Biochemist: This site on shikimate kinase from Planctomycetota is mostly helical, with greasy side chains set among serines and acidic residues. How does a minibinder cover the former while satisfying the latter?

The target sequence: MAHIALIGLPGSGKSTLGPLLGEALQAPFLDVDKVLEQSSGSTPRQWVEDLDWETFRSAESVVLASLHRNLEMSESLVLGCGGGIVEAAENRLILEKWQCVWLDAADEILVDRTCDSDRPDHPGISPRDVPRVLRAQREKWYRQLGGEAVDTSNLNPEEVLAIIMKRWGI

The starting binder, 65 residues: SRELIRARRALIIEALRQLLQAAGNDDYDIEEARRNLRDLLADLRRLRRSSSDDDDDRRRRRRRR

Here is the predicted structure of the unmutated complex.
Amino acid sequence: MAHIALIGLPGSGKSTLGPLLGEALQAPFLDVDKVLEQSSGSTPRQWVEDLDWETFRSAESVVLASLHRNLEMSESLVLGCGGGIVEAAENRLILEKWQCVWLDAADEILVDRTCDSDRPDHPGISPRDVPRVLRAQREKWYRQLGGEAVDTSNLNPEEVLAIIMKRWGI
Amino acid sequence: SRELIRARRALIIEALRQLLQAAGNDDYDIEEARRNLRDLLADLRRLRRSSSDDDDDRRRRRRRR
Repeated sequence: MAHIALIGLPGSGKSTLGPLLGEALQAPFLDVDKVLEQSSGSTPRQWVEDLDWETFRSAESVVLASLHRNLEMSESLVLGCGGGIVEAAENRLILEKWQCVWLDAADEILVDRTCDSDRPDHPGISPRDVPRVLRAQREKWYRQLGGEAVDTSNLNPEEVLAIIMKRWGI
Repeated sequence: SRELIRARRALIIEALRQLLQAAGNDDYDIEEARRNLRDLLADLRRLRRSSSDDDDDRRRRRRRR
């Protein structure tokens, strides 16, 4: 039984690879931020713009903790995690119990993949600089949880899936 | 006020926790719980707008002393 959490910066490929990995494992794929959106009626952008980052992060943590608590030992599940989920220590403690897969890509590819997204803004940071700044803040935690990144810059989804399955023996 | 906004954040997070914890309970009205969470979110949005207005009325607050 596999409990897999996809982590990494926005645009790294979690939303593409998550469903494919779930299909290959005959397991559900859940996106943590989509679960929050479906439960609350508010998107991540709305949470941050209408409330604040602190409240959004707390809500994200509540969803992750709920999914972890309700997961049966005999069930498989693939989670797609928002890029910032690793910033909260309580989330990192939960994720240490998961098989974390760190997906990454070159900064310019991350910018291209996210340029039309409805993700929250980062005040004081140009969109072109967002991957560089977030990487500097978060890379240590992605590495701690997931080891070596799987670089999605120049691989098609099937190639990335094959690497993931080989590395994690699935 | 900041204290009121902070207290409302705690209510929102607790309402979300309760909704998610009870999702598998057949006797629980999940739709009512979801509506309650959404109402709390709307209330916080109103409080943040009022807090912005209160900053402009800082002069009145200072005169209370």

Structural biologist: Every structure and binding change here is a computed prediction, with nothing measured. Mutated residues are the binder's, and the partners they touch are the target's.

Biochemist: The first round pairs I13G with Q21R. In the binder's first helix, I13 rests on S58 and A59, while Q21 grazes R69. Does the binder stick better?

Structural biologist: No, predicted binding worsens, and the complex has no reliable placement. Glycine may cost packing and helix stability, or the new arginine may repel R69.

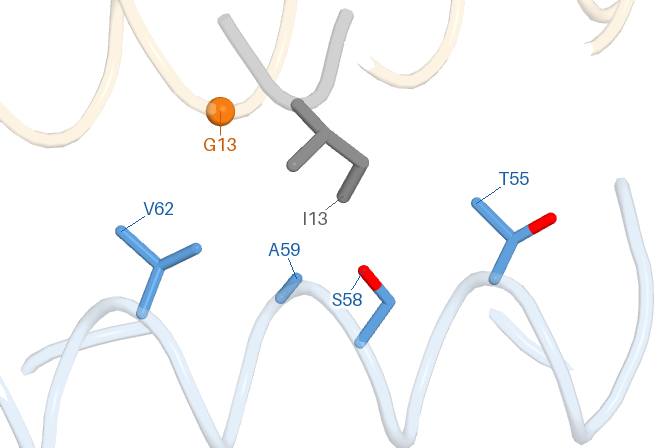
I13G near target S58 and A59, with the old side chain gray, the new one orange and target residues blue. These views use one predicted model apiece and draw its polar contacts as dashes; the text goes by what most predictions agree on, which may be fewer bonds.

Biochemist: Is binding enhanced by L41M with R65P? L41, in the second helix, lies against W47; R65, in the tail, has no stable partner.

Structural biologist: Yes, enhanced in the prediction, and both carry forward. M41 reaches L51 as well as W47, while P65 stays unengaged. Binder R9 gains packing on E54 and T55, and binder R38 loses a hydrogen bond. Flexible methionine plausibly fits this patch better, though its effect isn't isolated.

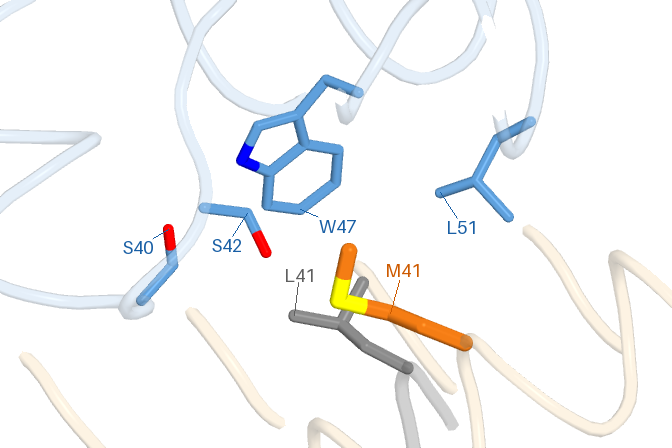
L41M beside target W47 and L51.

Biochemist: How do I12L and L16N affect the favourability of binding? I12 touches W47 and L51; L16 sits on L36, A59 and V62.

Structural biologist: It drops sharply in the model, leaving no dependable pose. Burying asparagine's polar amide among hydrophobic residues is the likelier cost, but L12 may contribute.

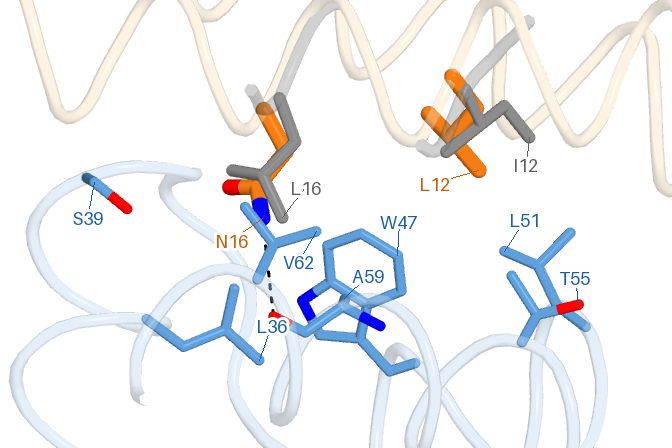
I12L and L16N with target L36, W47, A59 and V62.

Biochemist: Suppose L19A and L20W are introduced. L19 brushes S39, and L20 covers V62, V63 and S66.

Structural biologist: Binding would probably weaken greatly, and the binder's position becomes uncertain. Tryptophan may be too bulky for that surface, while alanine gives up cover at the edge.

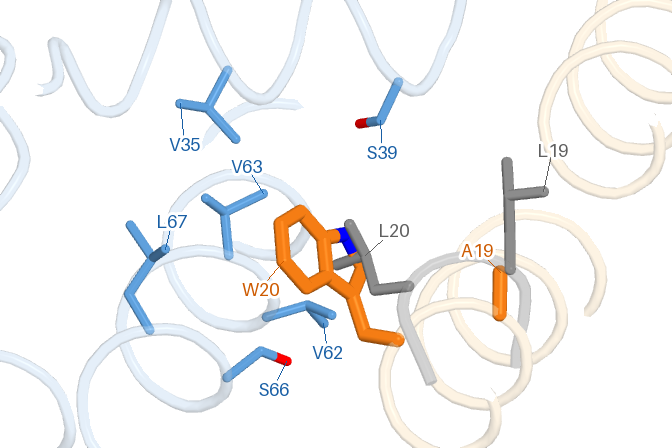
L19A and L20W near target S39, V62, V63 and S66.

Biochemist: R34 hydrogen-bonds to the backbone of S39. Does R34V tighten the grip?

Structural biologist: No, predicted binding is worse. Valine only skims S39 and S40. Its short side chain cannot donate a hydrogen bond, which probably explains the loss.

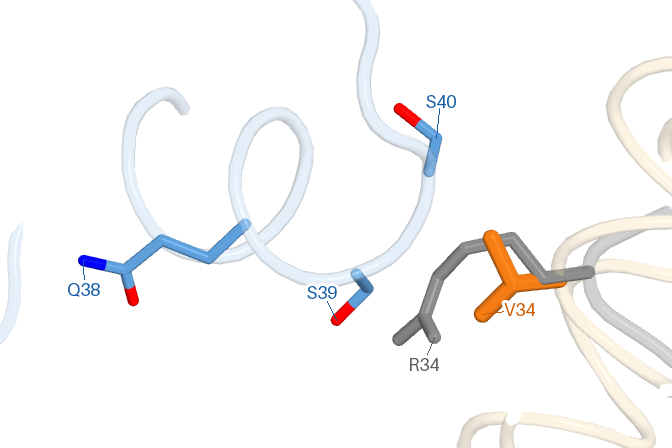
R34V beside target S39 and S40.

Biochemist: L44 leans on L51. Does L44F enhance binding?

Structural biologist: Yes, the model improves, so F44 joins the best design so far. The ring keeps L51 and reaches D52, suggesting room for a broader side chain.

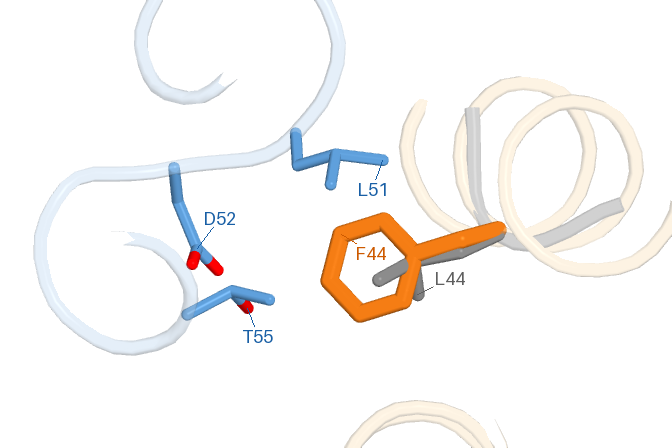
L44F with target L51 and D52.

Biochemist: What does R62F do to favourability? That tail arginine has no lasting contact.

Structural biologist: It is essentially unaffected in the prediction, and R62 stays. Phenylalanine finds no partner either.

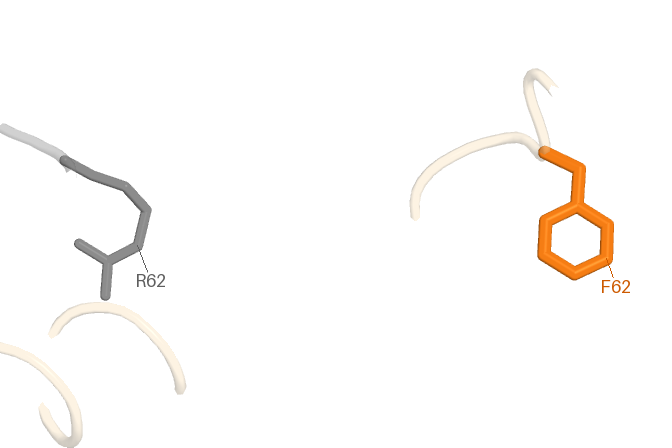
R62F, with the old binder overlaid on the new pose and no target residue close enough to draw.

Biochemist: Suppose we take R45K with R48W. R45 packs against D50 and forms a salt bridge with it; R48 hydrogen-bonds to L51's backbone.

Structural biologist: Binding would probably weaken. K45 preserves both interactions, whereas W48 makes no persistent contact, so I suspect the tryptophan.

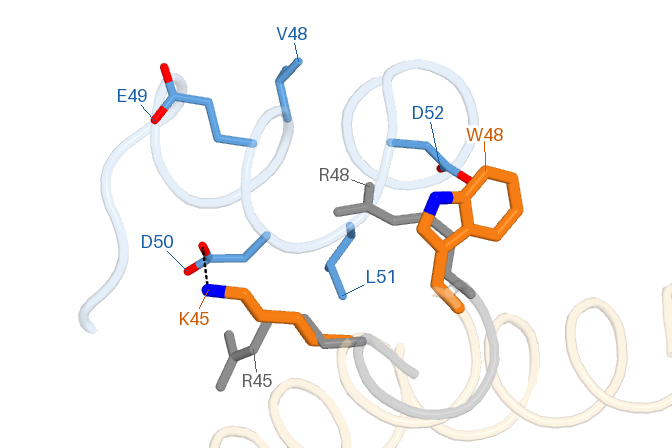
R45K and R48W near target D50 and L51.

Biochemist: Does F44L with R45K stick better? F44 touches L51 and D52, and R45 pairs with D50.

Structural biologist: No, predicted binding stays roughly level, and neither is kept. L44 retains only L51, while K45 holds the salt bridge. Given phenylalanine's earlier gain I would expect a loss; the contacts don't explain its absence.

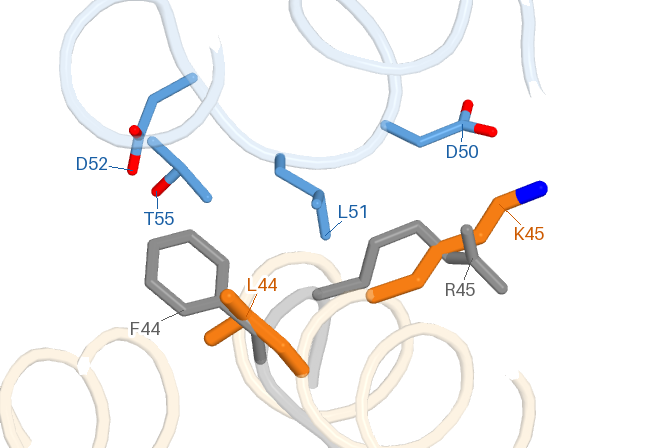
F44L and R45K with target D50, L51 and D52.

Biochemist: Is binding enhanced by I12V and R60P? I12 contacts W47 and L51, while R60 lies free in the tail.

Structural biologist: Yes, computed binding improves, and both are kept. V12 has the same partners and P60 has none, so contacts reveal neither the reason nor which mutation matters.

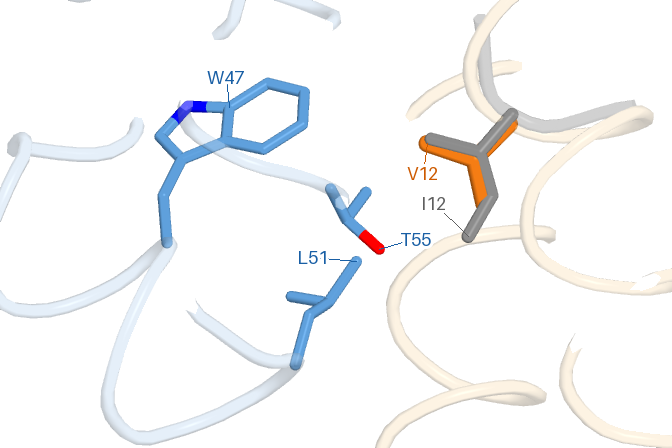
I12V beside target W47 and L51.

Biochemist: How does favourability respond to L19F with R48Y? L19 rests on S39, and R48 bonds to L51's backbone.

Structural biologist: It falls steeply in the prediction, with no trustworthy pose. Either ring could fit poorly. Both aromatics tried at binder position 48 accompany losses, but always alongside another mutation.

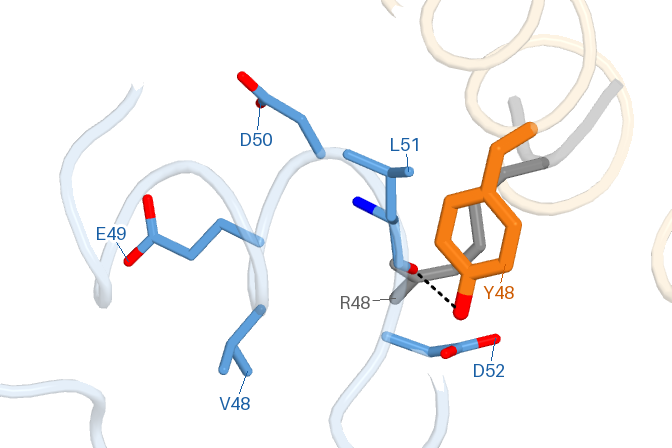
R48Y near target D50, L51 and D52.

Biochemist: Suppose I5N and L20Q go in. I5 just reaches D52; L20 lies on V62 and V63.

Structural biologist: Binding would likely weaken a great deal. N5 loses touch, and Q20 leaves the valines to pack against and hydrogen-bond with S66. Binder I13 and R38 gain contacts, but binder R9 loses its hold on E54 and its hydrogen bond to T55. The new polar bonds seem poor compensation for that and the lost hydrophobic cover.

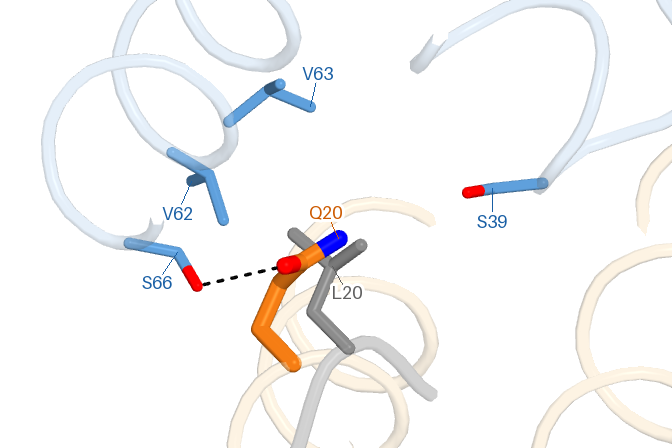
L20Q with target V62, V63 and S66.

Biochemist: Do R38H and R48L help it stick? R38 grazes S40 and G41, and R48 still bonds to L51's backbone.

Structural biologist: Yes, predicted binding improves, giving a new best design so far. H38 hydrogen-bonds to S40's backbone, and L48 packs against L51. The pose shifts, with binder F44 gaining T55 and binder V12 losing L51. Either mutation could be responsible, but arginine appears dispensable at 48.

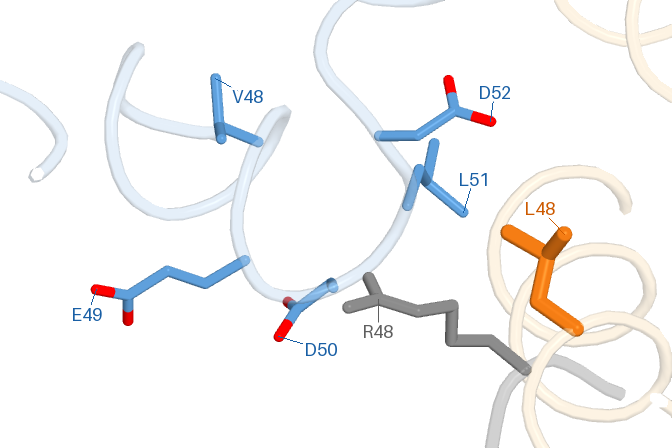
R48L beside target L51 and D52.

Biochemist: The tail's R63 touches W53. Is binding enhanced by R63Q?

Structural biologist: No, it is essentially unaltered in the model, so R63 remains. Glutamine loses W53, suggesting that contact contributes little.

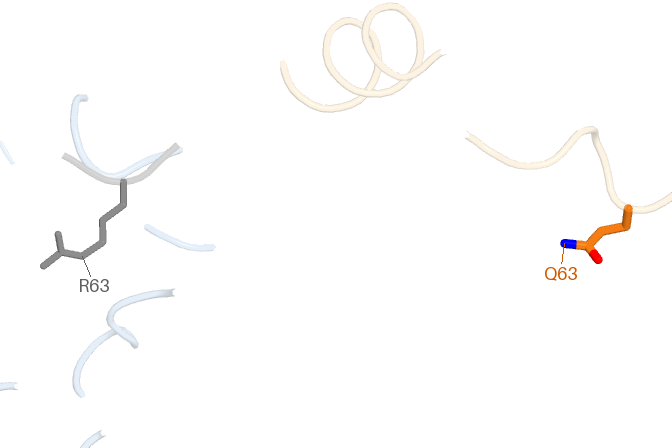
R63Q, with the old binder superimposed on the new pose and no target residue near enough to show.

Biochemist: How do I13L and R45K affect favourability? I13 sits on S58 and A59, and R45 against D50.

Structural biologist: The prediction hardly moves, and neither is adopted. L13 adds V62 and K45 adds a salt bridge to D50, so extra contacts need not bring a gain.

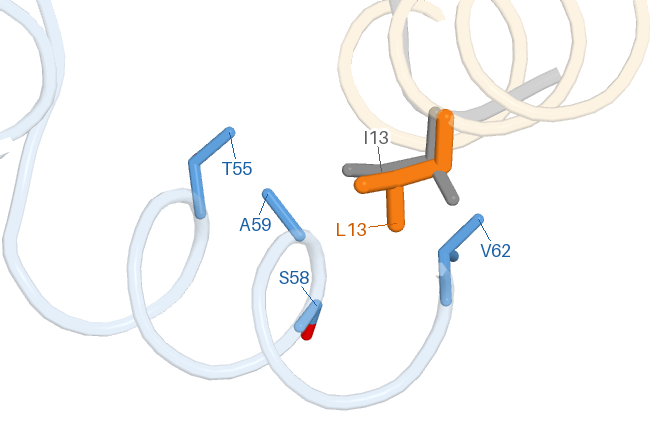
I13L with target S58, A59 and V62.

Biochemist: Suppose A23E comes with R64Q. A23 has no regular partner, and R64 skims W53, R57 and E87.

Structural biologist: Probably little change, so both are left behind. The pose shifts, E23 packs against and hydrogen-bonds to S39, and Q64 disengages. These peripheral changes may be minor or may cancel.

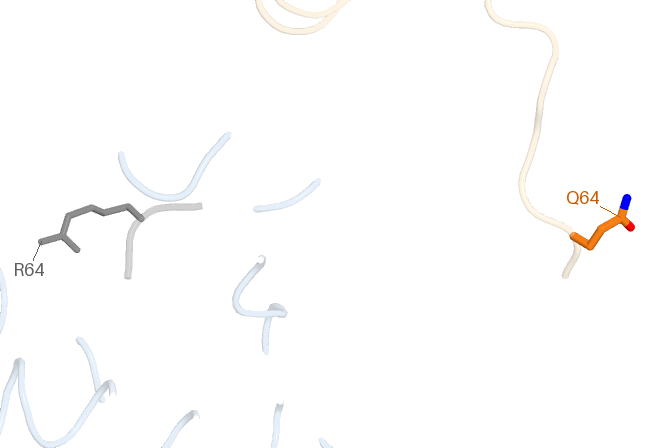
R64Q, with the old binder laid over the new pose and no target residue within drawing range.

Biochemist: Which design is best overall?

Structural biologist: The one carrying I12V, R38H, L41M, L44F, R48L, R60P and R65P. It has a confidently modelled interface and is predicted to bind far better than the start.

Its sequence: SRELIRARRALVIEALRQLLQAAGNDDYDIEEARRNLHDLMADFRRLLRSSSDDDDDRRPRRRRP

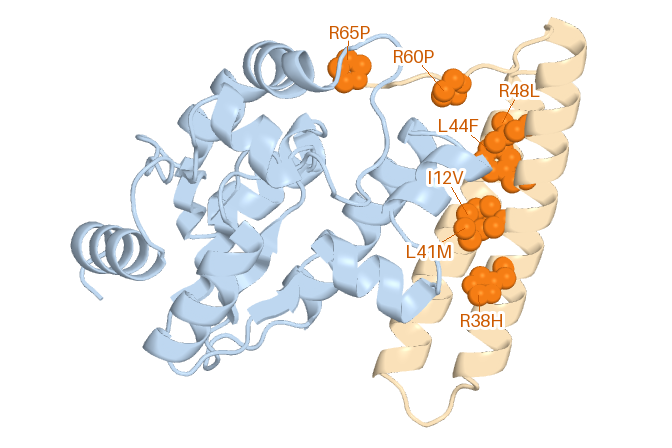
The final complex, with the target pale blue, the binder pale orange and side chains differing from the start as orange spheres.

Biochemist: So what does this target want?

Structural biologist: The predictions favor aliphatic side chains at binder positions 13, 16 and 20, along the target surface formed by L36, A59, V62 and V63. Binder V12, M41, F44 and L48 cover the target's W47 and L51 patch.

Around that core, they favor hydrogen-bond donors, binder R34 and H38, facing the target backbone at S39 and S40. Binder R9 pairs with target D52 and E54, and either arginine or lysine at binder 45 suits target D50.

Avoid valine at binder 34. Be wary of glycine at 13, polar residues at 16 or 20, alanine at 19, and aromatics at 19, 20 or 48, remembering that those warnings come from paired mutations. Contacts from the binder's tail appear to matter little.